# Side-chain chemistry of a minibinder against a mosquito Nbr1 FW domain-containing protein

A binder at this site has to cover exposed aromatic and sulfur-containing side chains while accommodating the acids, amides and hydroxyls around them. Burying nonpolar surface is generally favorable, but a polar group stripped of water needs a new partner. The site is a mostly helical patch on an Nbr1 FW domain-containing protein from Culicidae, and the sequence shown may be only one domain of it.

Target sequence: MEYTDQEANANANPLPDDIEQNFLTQFSSMVTTDKDELIRHFQSIGENVNLTTATFFLDMTNWNLQAAVGCYFDYMAQSRQPSMRLLNDITVGKGEKITPNTAVKLTWLLQNNGEISWPSGTYVALLRNPSTMPEDLAPPTYEDLKHYVPTVVPDDSVVVSVQLVTPATEGLFETVWCMYTPSGTSFGDKIINLLEVSQDGTMAVTQQYASMQENASNETALALQNAASVAGPPQQTSGDPDDSEMWG

Starting binder, with 71 residues and three helices: SAELEQLMRDFLVEIIRELGGEDDVVDEDMTIPELQRMSLRILRRLRGSQQRRLQRIRRKFRRKFRRMAAQ

Predicted complex (target, then binder):
């Protein structure tokens, strides 16, 4: 705005110099001045926000400061990483050798030790060990498996099981597992699992025995539950349902 | 993040191409600050008849942003 309209002071505005930015907005290159003030205001609210990013959020929201700040904090909240801690490896048959080409179930107790709940679609998957794998080798097919976990709030824990198929080659076989956000970003502890692959391995048999024992226990519990419901009919002493002594 | 920077670039390029004149040419080597200065010049001289197109672009990119932020 090069020209000044000097005769516009007939307006009863209180003070031309103390006022306020509204007056400047009306008389100078208002669109430019107003935007510069909005940018500075946005940057004072957002921490470490550069000029380009502040301008983008304001522009996208029609220079509405409240909406721009809301979008920015939604973006910042999304960029927070969830976290996970391995509390215990509770794999059945842990420490036993495992035969080649054999499906095995690994089981862990995992805790959300972060500040946000795990997002819907969070999963556990195998991580390549880049220090021990050639870059041109594709991992076995179990690397494609995503083992989805429930949404777990901070400080809660969950039991997670994964399956993998052991290689044909005998020897030590290391796997590293990570939690992943739905977008594929890893987070939390790396879960390192070392398996000894051997023709005389027993881990799969041990896991099968544990599964058979679990099924037998469930059948016994159901039988006991049924027997208890037949043998113990309800004792009714319903003479006085009003506990006239209860005051609480 | 690389996703936010790409979204910002796409937004600015669409404003320049849809609302700019023939002298407002986008070069693949232009940085985001350069694109942004150019976009702001275009918006400063925007005609009233172009306001609906601008609002359509802004709404399109708000929707894209929400999709990105929900990932």
């Amino acid at each position: 705005m090069e020209y000044t309209d000097q005769e516009a002071n007939a307006n009863a505005n209180p003070l031309p110099d103390d006022i306020e930015q509204n007056f400047l907005t009306q008389f100078s290159s208002m669109v430019t001045t107003d935007k510069d003030e909005l940018i500075r205001h946005f940057q004072s609210i957002g921490e470490n926000v550069n000029l380009t990013t502040a301008t983008f959020f304001l522009d996208m929201t029609n220079w509405n400061l409240q909406a721009a700040v809301g979008c920015y904090f939604d973006y910042m909240a999304q960029s927070r990483q969830p976290s996970m801690r391995l509390l215990n490896d509770i794999t059945v048959g842990k420490g036993e050798k495992i035969t080649p080409n054999t499906a095995v179930k690994l089981t862990w107790l995992l805790q959300n030790n972060g500040e946000i709940s795990w997002p819907s679609g969070t999963y556990v998957a195998l991580l390549r060990n880049p220090s021990t794998m050639p870059e041109d080798l594709a991992p076995p097919t179990y690397e494609d498996l995503k083992h989805y976990v429930p949404t777990v709030v901070p400080d809660d824990s969950v039991v997670v099981s994964v399956q993998l198929v052991t290689p044909a080659t005998e020897g030590l076989f290391e796997t590293v597992w990570c939690m992943y956000t739905p977008s594929g970003t890893s987070f939390g502890d790396k879960i390192i699992n070392l398996l000894e692959v051997s023709q005389d391995g027993t881990m799969a048999v041990t896991q099968q025995y544990a599964s058979m024992q679990e099924n037998a226990s469930n059948e016994t519990a159901l039988a006991l539950q049924n027997a208890a419901s037949v043998a113990g009919p309800p004792q009714q002493t319903s003479g006085d349902p009003d506990d006239s002594e209860m005051w609480g | 993040s690389a996703e936010l920077e790409q979204l910002m670039r796409d937004f600015l390029v669409e404003i320049i191409r849809e609302l700019g004149g023939e002298d407002d040419v986008v070069d693949e080597d232009m940085t985001i600050p350069e694109l942004q200065r150019m976009s702001l010049r275009i918006l400063r001289r925007l005609r009233g008849s172009q306001q609906r197109r601008l609002q359509r672009i802004r709404r399109k990119f708000r929707r894209k942003f929400r999709r990105m932020a929900a990932q």

All structures and outcomes here reflect how a prediction model sees the interface, and none comes from an experiment. Each mutant is built from and compared with the parent, the best design so far. Residues belong to the binder unless assigned to the target.

## 1. Arg44Ser + Arg58Gln

Arg44, in helix 2, only grazes target Thr32. Arg58, in helix 3, forms a salt bridge with target Asp59, hydrogen-bonds to that residue's backbone and to target Asn62, and lies against target Met60 and Asn62.

The mutant scores far below the parent. The model cannot place it reliably, so its contacts are unknown. Losing the well-connected Arg58 is a plausible cause, although the mutations are not tested separately.

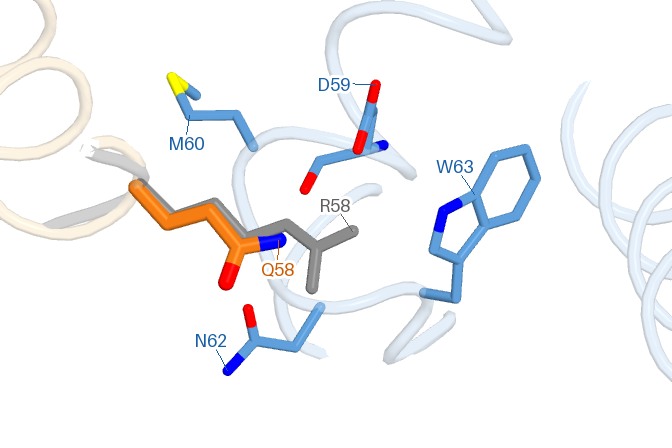
Arg58Gln laid onto the parent's pose near target Asp59, Met60, Asn62 and Trp63, with the old side chain gray, the new one orange and target residues blue. Here and below, any dashes link polar atoms that lie close in one sampled model; the description keeps to bonds found in a majority of the models.

## 2. Leu43Lys

Leu43, in helix 2, makes marginal contact with target Asp59.

Computed binding goes up, and this mutant becomes the parent. Lys43 forms a salt bridge with target Asp59, while the backbone of Gln71 loses its hydrogen bond to target Gln78. A polar partner probably suits the carboxylate better than leucine's hydrocarbon does.

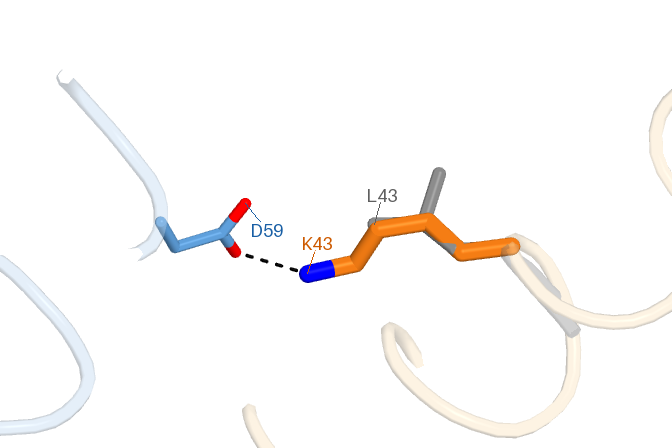
Leu43Lys beside target Asp59, with the old binder laid onto the new pose.

## 3. Met8Gln + Ser39Thr

Met8, in helix 1, rests on target Thr52 and Phe56. Ser39, in helix 2, has no consistent contact with the target.

The pair is predicted to be strongly deleterious. Gln8 still meets target Phe56 and hydrogen-bonds to the backbone of target Thr52, which Pro33 now touches too. The contacts do not explain the drop. Burying an amide may be costly, or β-branched threonine may weaken helix 2.

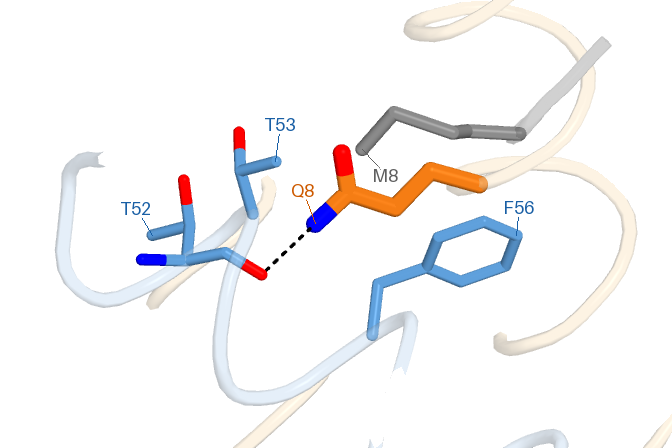
Met8Gln with target Thr52, Thr53 and Phe56.

## 4. Arg44Lys

In the current parent, Arg44 of helix 2 has no regular partner on the target.

The mutation is predicted to be neutral and is not kept. Lys44 also makes no lasting contact, and exchanging one cation for another here presumably changes little.

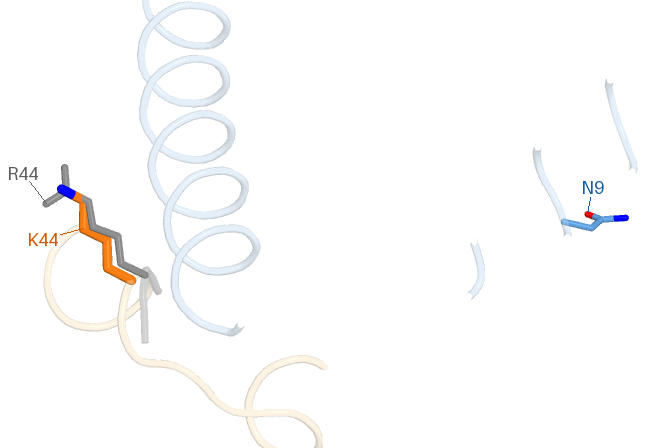
Arg44Lys with target Asn9.

## 5. Phe65Tyr

Phe65, in helix 3, nestles among target Phe57, Met60, Cys71 and Tyr75.

The mutant is a much poorer predicted binder. Tyr65 keeps those neighbors and adds hydrogen bonds to the target backbone at Cys71 and Tyr75. These bonds may fail to repay the cost of dehydrating a hydroxyl and fitting it into a snug, nonpolar pocket.

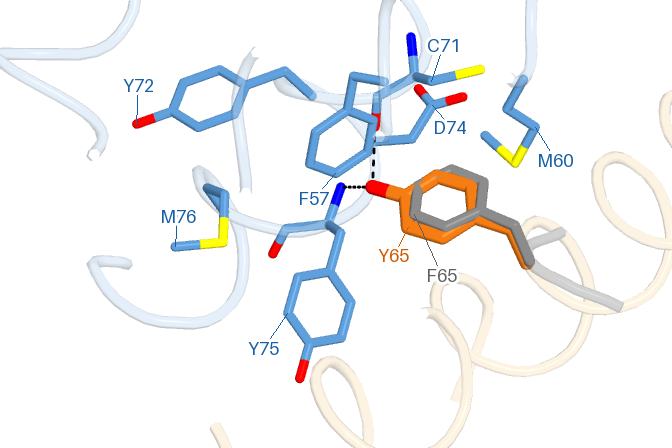
Phe65Tyr among target residues including Phe57, Met60, Cys71 and Tyr75.

## 6. Leu12Tyr

Leu12, in helix 1, makes no persistent contact with the target.

This mutation is expected to enhance affinity and is carried forward with Lys43. Tyr12 reaches target Phe56, suggesting that the longer aromatic side chain covers surface that leucine leaves open.

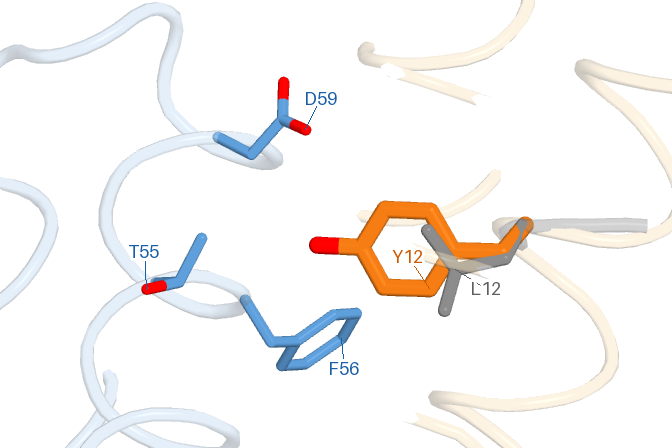
Leu12Tyr with target Thr55, Phe56 and Asp59.

## 7. Phe61Ile

Phe61, in helix 3, leans on target Met60.

The mutant scores about level with the parent, so Phe61 stays. Ile61 touches the same methionine, which implies that an aliphatic side chain serves about as well as a ring here.

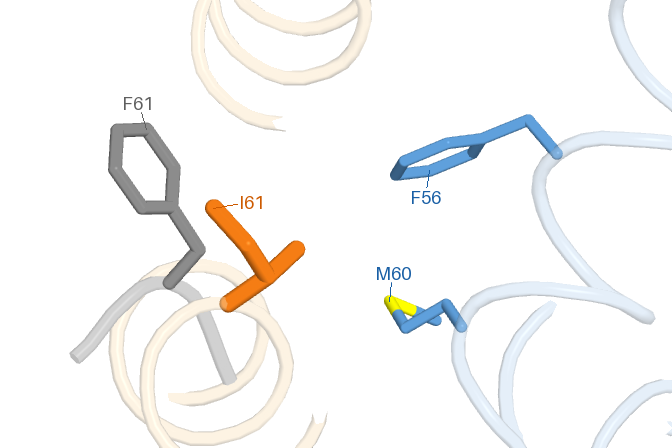
Phe61Ile with target Phe56 and Met60.

## 8. Gln55Asn

Gln55, in helix 3, hydrogen-bonds to target Asn62 in the starting design but only brushes it in this parent.

Computed binding hardly moves, and Gln55 is retained. The shorter amide makes similarly faint contact, so there is probably little to lose.

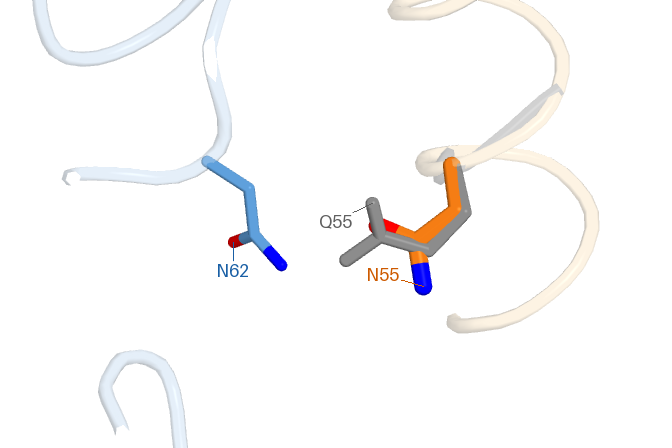
Gln55Asn near target Asn62, with the old binder laid onto the new pose.

## 9. Phe11Leu

Phe11, in helix 1, lies across target Phe56, Asp59 and Met60.

The mutation is expected to reduce affinity sharply. Leu11 reaches only target Phe56, and the binder shifts. Arg58 loses its packing against target Met60 and Asn62, and Phe61 also leaves that methionine. The broad ring seems to seat the binder so that helix 3 can engage.

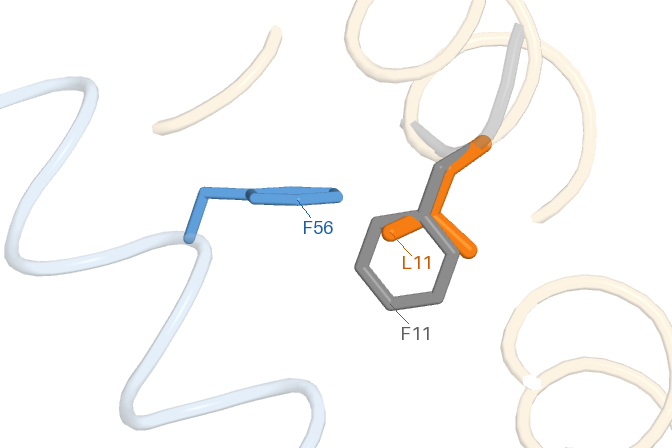
Phe11Leu beside target Phe56, with the old binder laid onto the new pose.

## 10. Ile32Val

Ile32, in helix 2, sits against target Thr52.

Predicted binding is essentially unchanged, and the parent stands. Val32 preserves the contact, although Phe11 slips off target Met60. Isoleucine's extra carbon appears to add little.

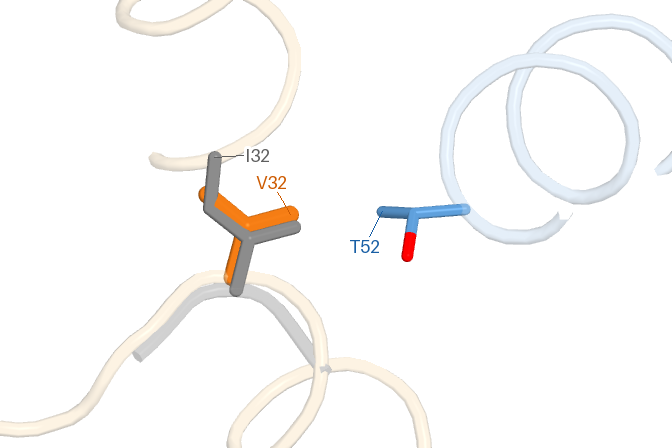
Ile32Val beside target Thr52, with the old binder laid onto the new pose.

## 11. Gln36Thr + Arg58Tyr

Gln36, in helix 2, lies along target Thr52 and Thr55 and hydrogen-bonds to the backbone of the former. Arg58 holds its network with target Asp59, Met60 and Asn62.

Computed binding goes down steeply. In a shifted pose, Thr36 touches only target Thr55. Tyr58 contacts and hydrogen-bonds to target Asp59 but gives up the salt bridge and the rest of the network. Leu40 gains contact with target Thr55, while Arg62 leaves target Thr61. Either mutation, or both, could be responsible.

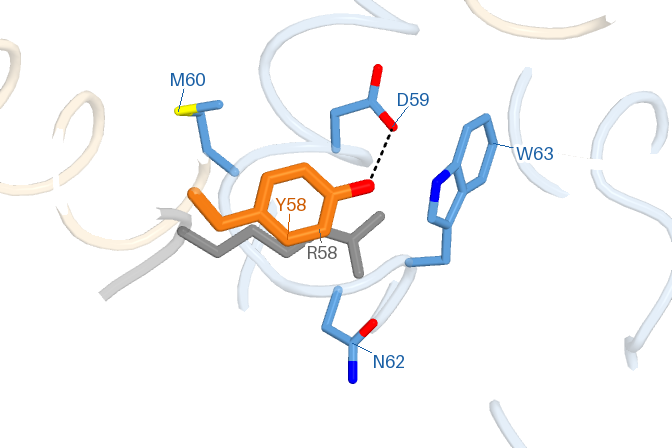
Arg58Tyr with target Asp59, Met60, Asn62 and Trp63.

## 12. Arg62Glu

Arg62, in helix 3, hydrogen-bonds to the backbone of target Met60 and rests against target Met60 and Thr61.

The charge reversal is predicted to be neutral and is not adopted. The pose moves, and Glu62 keeps only the packing against target Met60. The backbone hydrogen bond apparently contributes little.

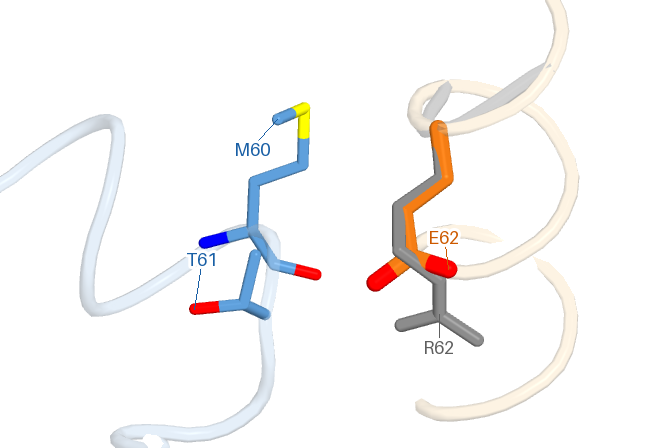
Arg62Glu near target Met60 and Thr61, with the old binder laid onto the new pose.

## 13. Tyr12Phe + Arg58Glu

Tyr12 covers part of target Phe56, while Arg58 pairs with target Asp59 and engages target Met60 and Asn62.

This is a far poorer predicted binder. Phe12 only skims target Phe56, and Glu58 puts a negative charge near target Asp59. Phe11, Ile32 and Arg62 lose contact with target Asp59, Thr52 and Thr61, respectively. Repulsion between the acids is a likely contributor, though it cannot be separated from the loss of the tyrosine hydroxyl.

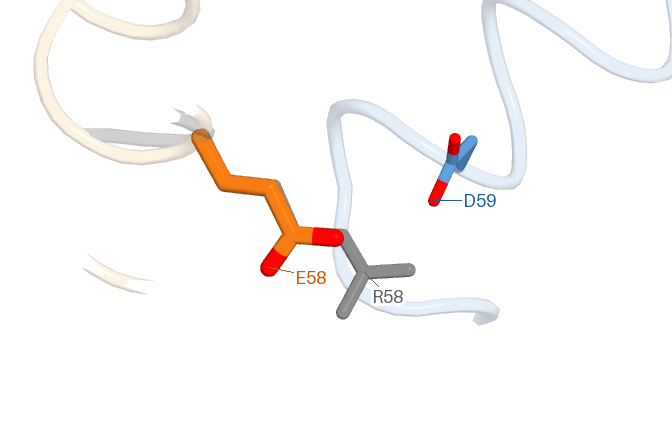
Arg58Glu beside target Asp59, with the old binder laid onto the new pose.

## 14. Lys43Gln + Ala69Ile

Lys43 forms a salt bridge with target Asp59. Ala69, near the end of helix 3, scarcely reaches target Asp74 and Gln78.

The mutant scores above the parent and replaces it. Gln43 hydrogen-bonds to target Asp59, and Ile69 fits against target Asp74, Tyr75 and Gln78. The pose shifts, and Phe61 loses contact with target Met60. Added burial at position 69 with a polar partner retained at 43 could explain the gain, but neither mutation can be credited alone.

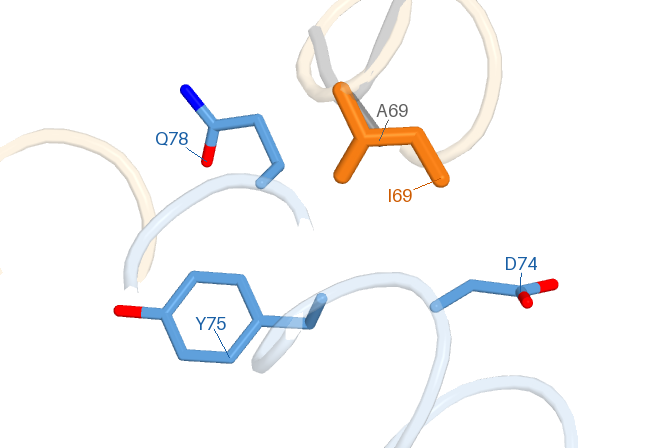
Ala69Ile near target Asp74, Tyr75 and Gln78, with the old binder laid onto the new pose.

## 15. Gln55Arg + Arg58Gln

In this parent, Gln55 hydrogen-bonds to target Asn62. One helical turn away, Arg58 retains its contacts with target Asp59, Met60 and Asn62.

Together the mutations leave computed binding about the same, and neither is kept. Arg55 lies against target Asn62. Gln58 lacks the salt bridge but still bonds to the backbone of target Asp59 and touches target Met60 and Asn62. The salt bridge therefore seems dispensable here. The contrast with mutant 1 may reflect the nearby charge of Arg55, the retained Arg44 or the different parent.

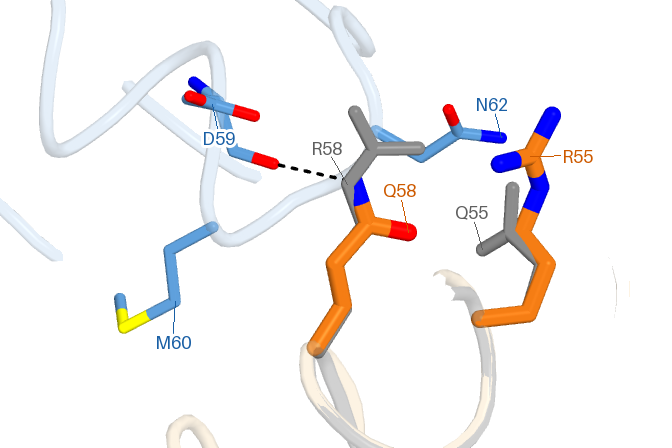
Gln55Arg + Arg58Gln near target Asp59, Met60 and Asn62, with the old binder laid onto the new pose.

## 16. Gln36Met

Gln36 spans target Thr52 and Thr55, with a hydrogen bond to the former's backbone.

Little change in affinity is expected, so Gln36 remains. Met36 covers both threonines without that bond. As the binder shifts, Met8 gains contact with target Thr52, and Tyr12 loses a hydrogen bond that it makes to target Asp59 in this parent. Reach may matter more than polarity at position 36.

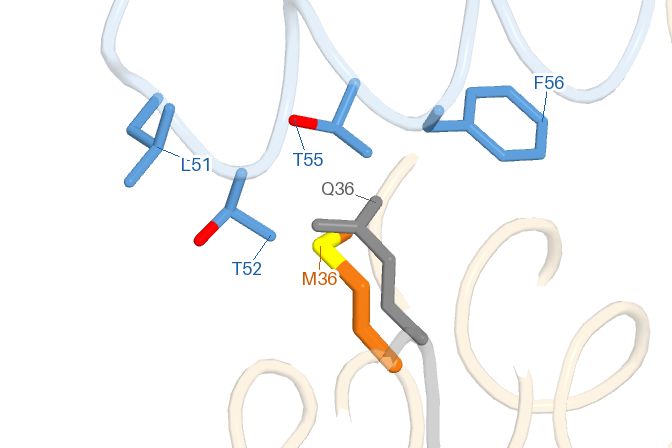
Gln36Met with target Leu51, Thr52, Thr55 and Phe56.

## 17. Arg52Ser + Arg66Asn

Both residues lie in helix 3. Arg52 has no stable target partner, whereas Arg66 forms a salt bridge with target Asp74.

The mutant scores on a par with the parent, which is kept. Neither new residue holds a target contact, and in the shifted pose the backbone of Ser1 hydrogen-bonds to target Tyr75. The lost salt bridge may be worth little at the watery rim, or the new bond may offset it.

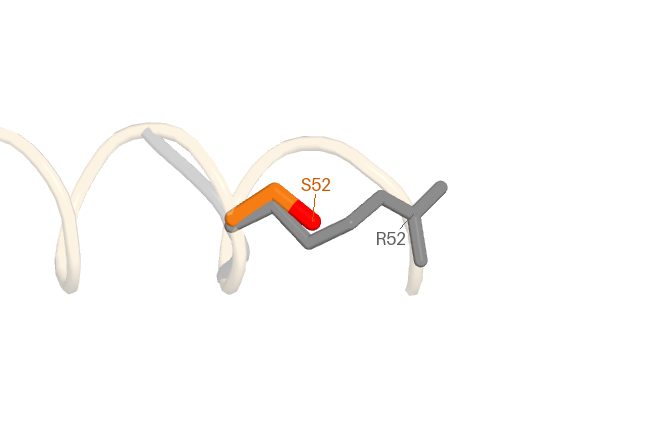
Arg52Ser with the old binder laid onto the new pose and no target residue close enough to draw.

## The best design

Mutant 14 is the best overall. It differs from the start by Leu12Tyr + Leu43Gln + Ala69Ile and is a far better predicted binder, with a confidently modelled interface.

Final sequence: SAELEQLMRDFYVEIIRELGGEDDVVDEDMTIPELQRMSLRIQRRLRGSQQRRLQRIRRKFRRKFRRMIAQ

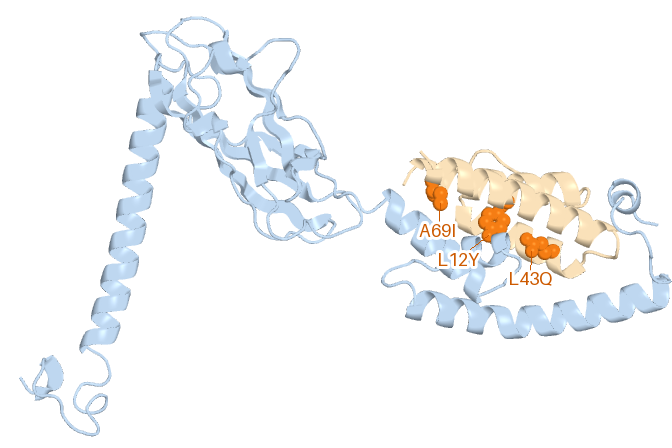
The final complex, with the target pale blue, the binder pale orange and the side chains that differ from the start as orange spheres.

## What this target wants from a binder

The predictions favor a nonpolar core over target Phe56, Phe57, Met60, Cys71 and Tyr75. Phenylalanine at binder positions 11 and 65 has the clearest support, and Tyr12 extends the coverage of target Phe56. Leu4, Leu7, Met8, Met68 and Ile69 complete this surface, although none is tested alone.

Around target Asp59 and Asn62, the predictions favor long hydrogen-bond donors: lysine or glutamine at binder position 43, and arginine at 58, where glutamine is tolerated alongside Arg55. Position 36 accepts glutamine or methionine, both long enough to span target Thr52 and Thr55. Positions 32 and 61 tolerate smaller nonpolar residues, and the arginines at 52, 62 and 66 appear replaceable.

The changes to avoid are trading the ring at binder position 11 for leucine and adding a hydroxyl at 65. With less certainty, because the evidence comes from paired mutations, the predictions also disfavor an amide at 8, a short branched residue at 36, and an acid or aromatic ring at 58. Overall, they favor close nonpolar packing with compatible partners for target Asp59, and an extra hydrogen bond does not by itself ensure better predicted binding.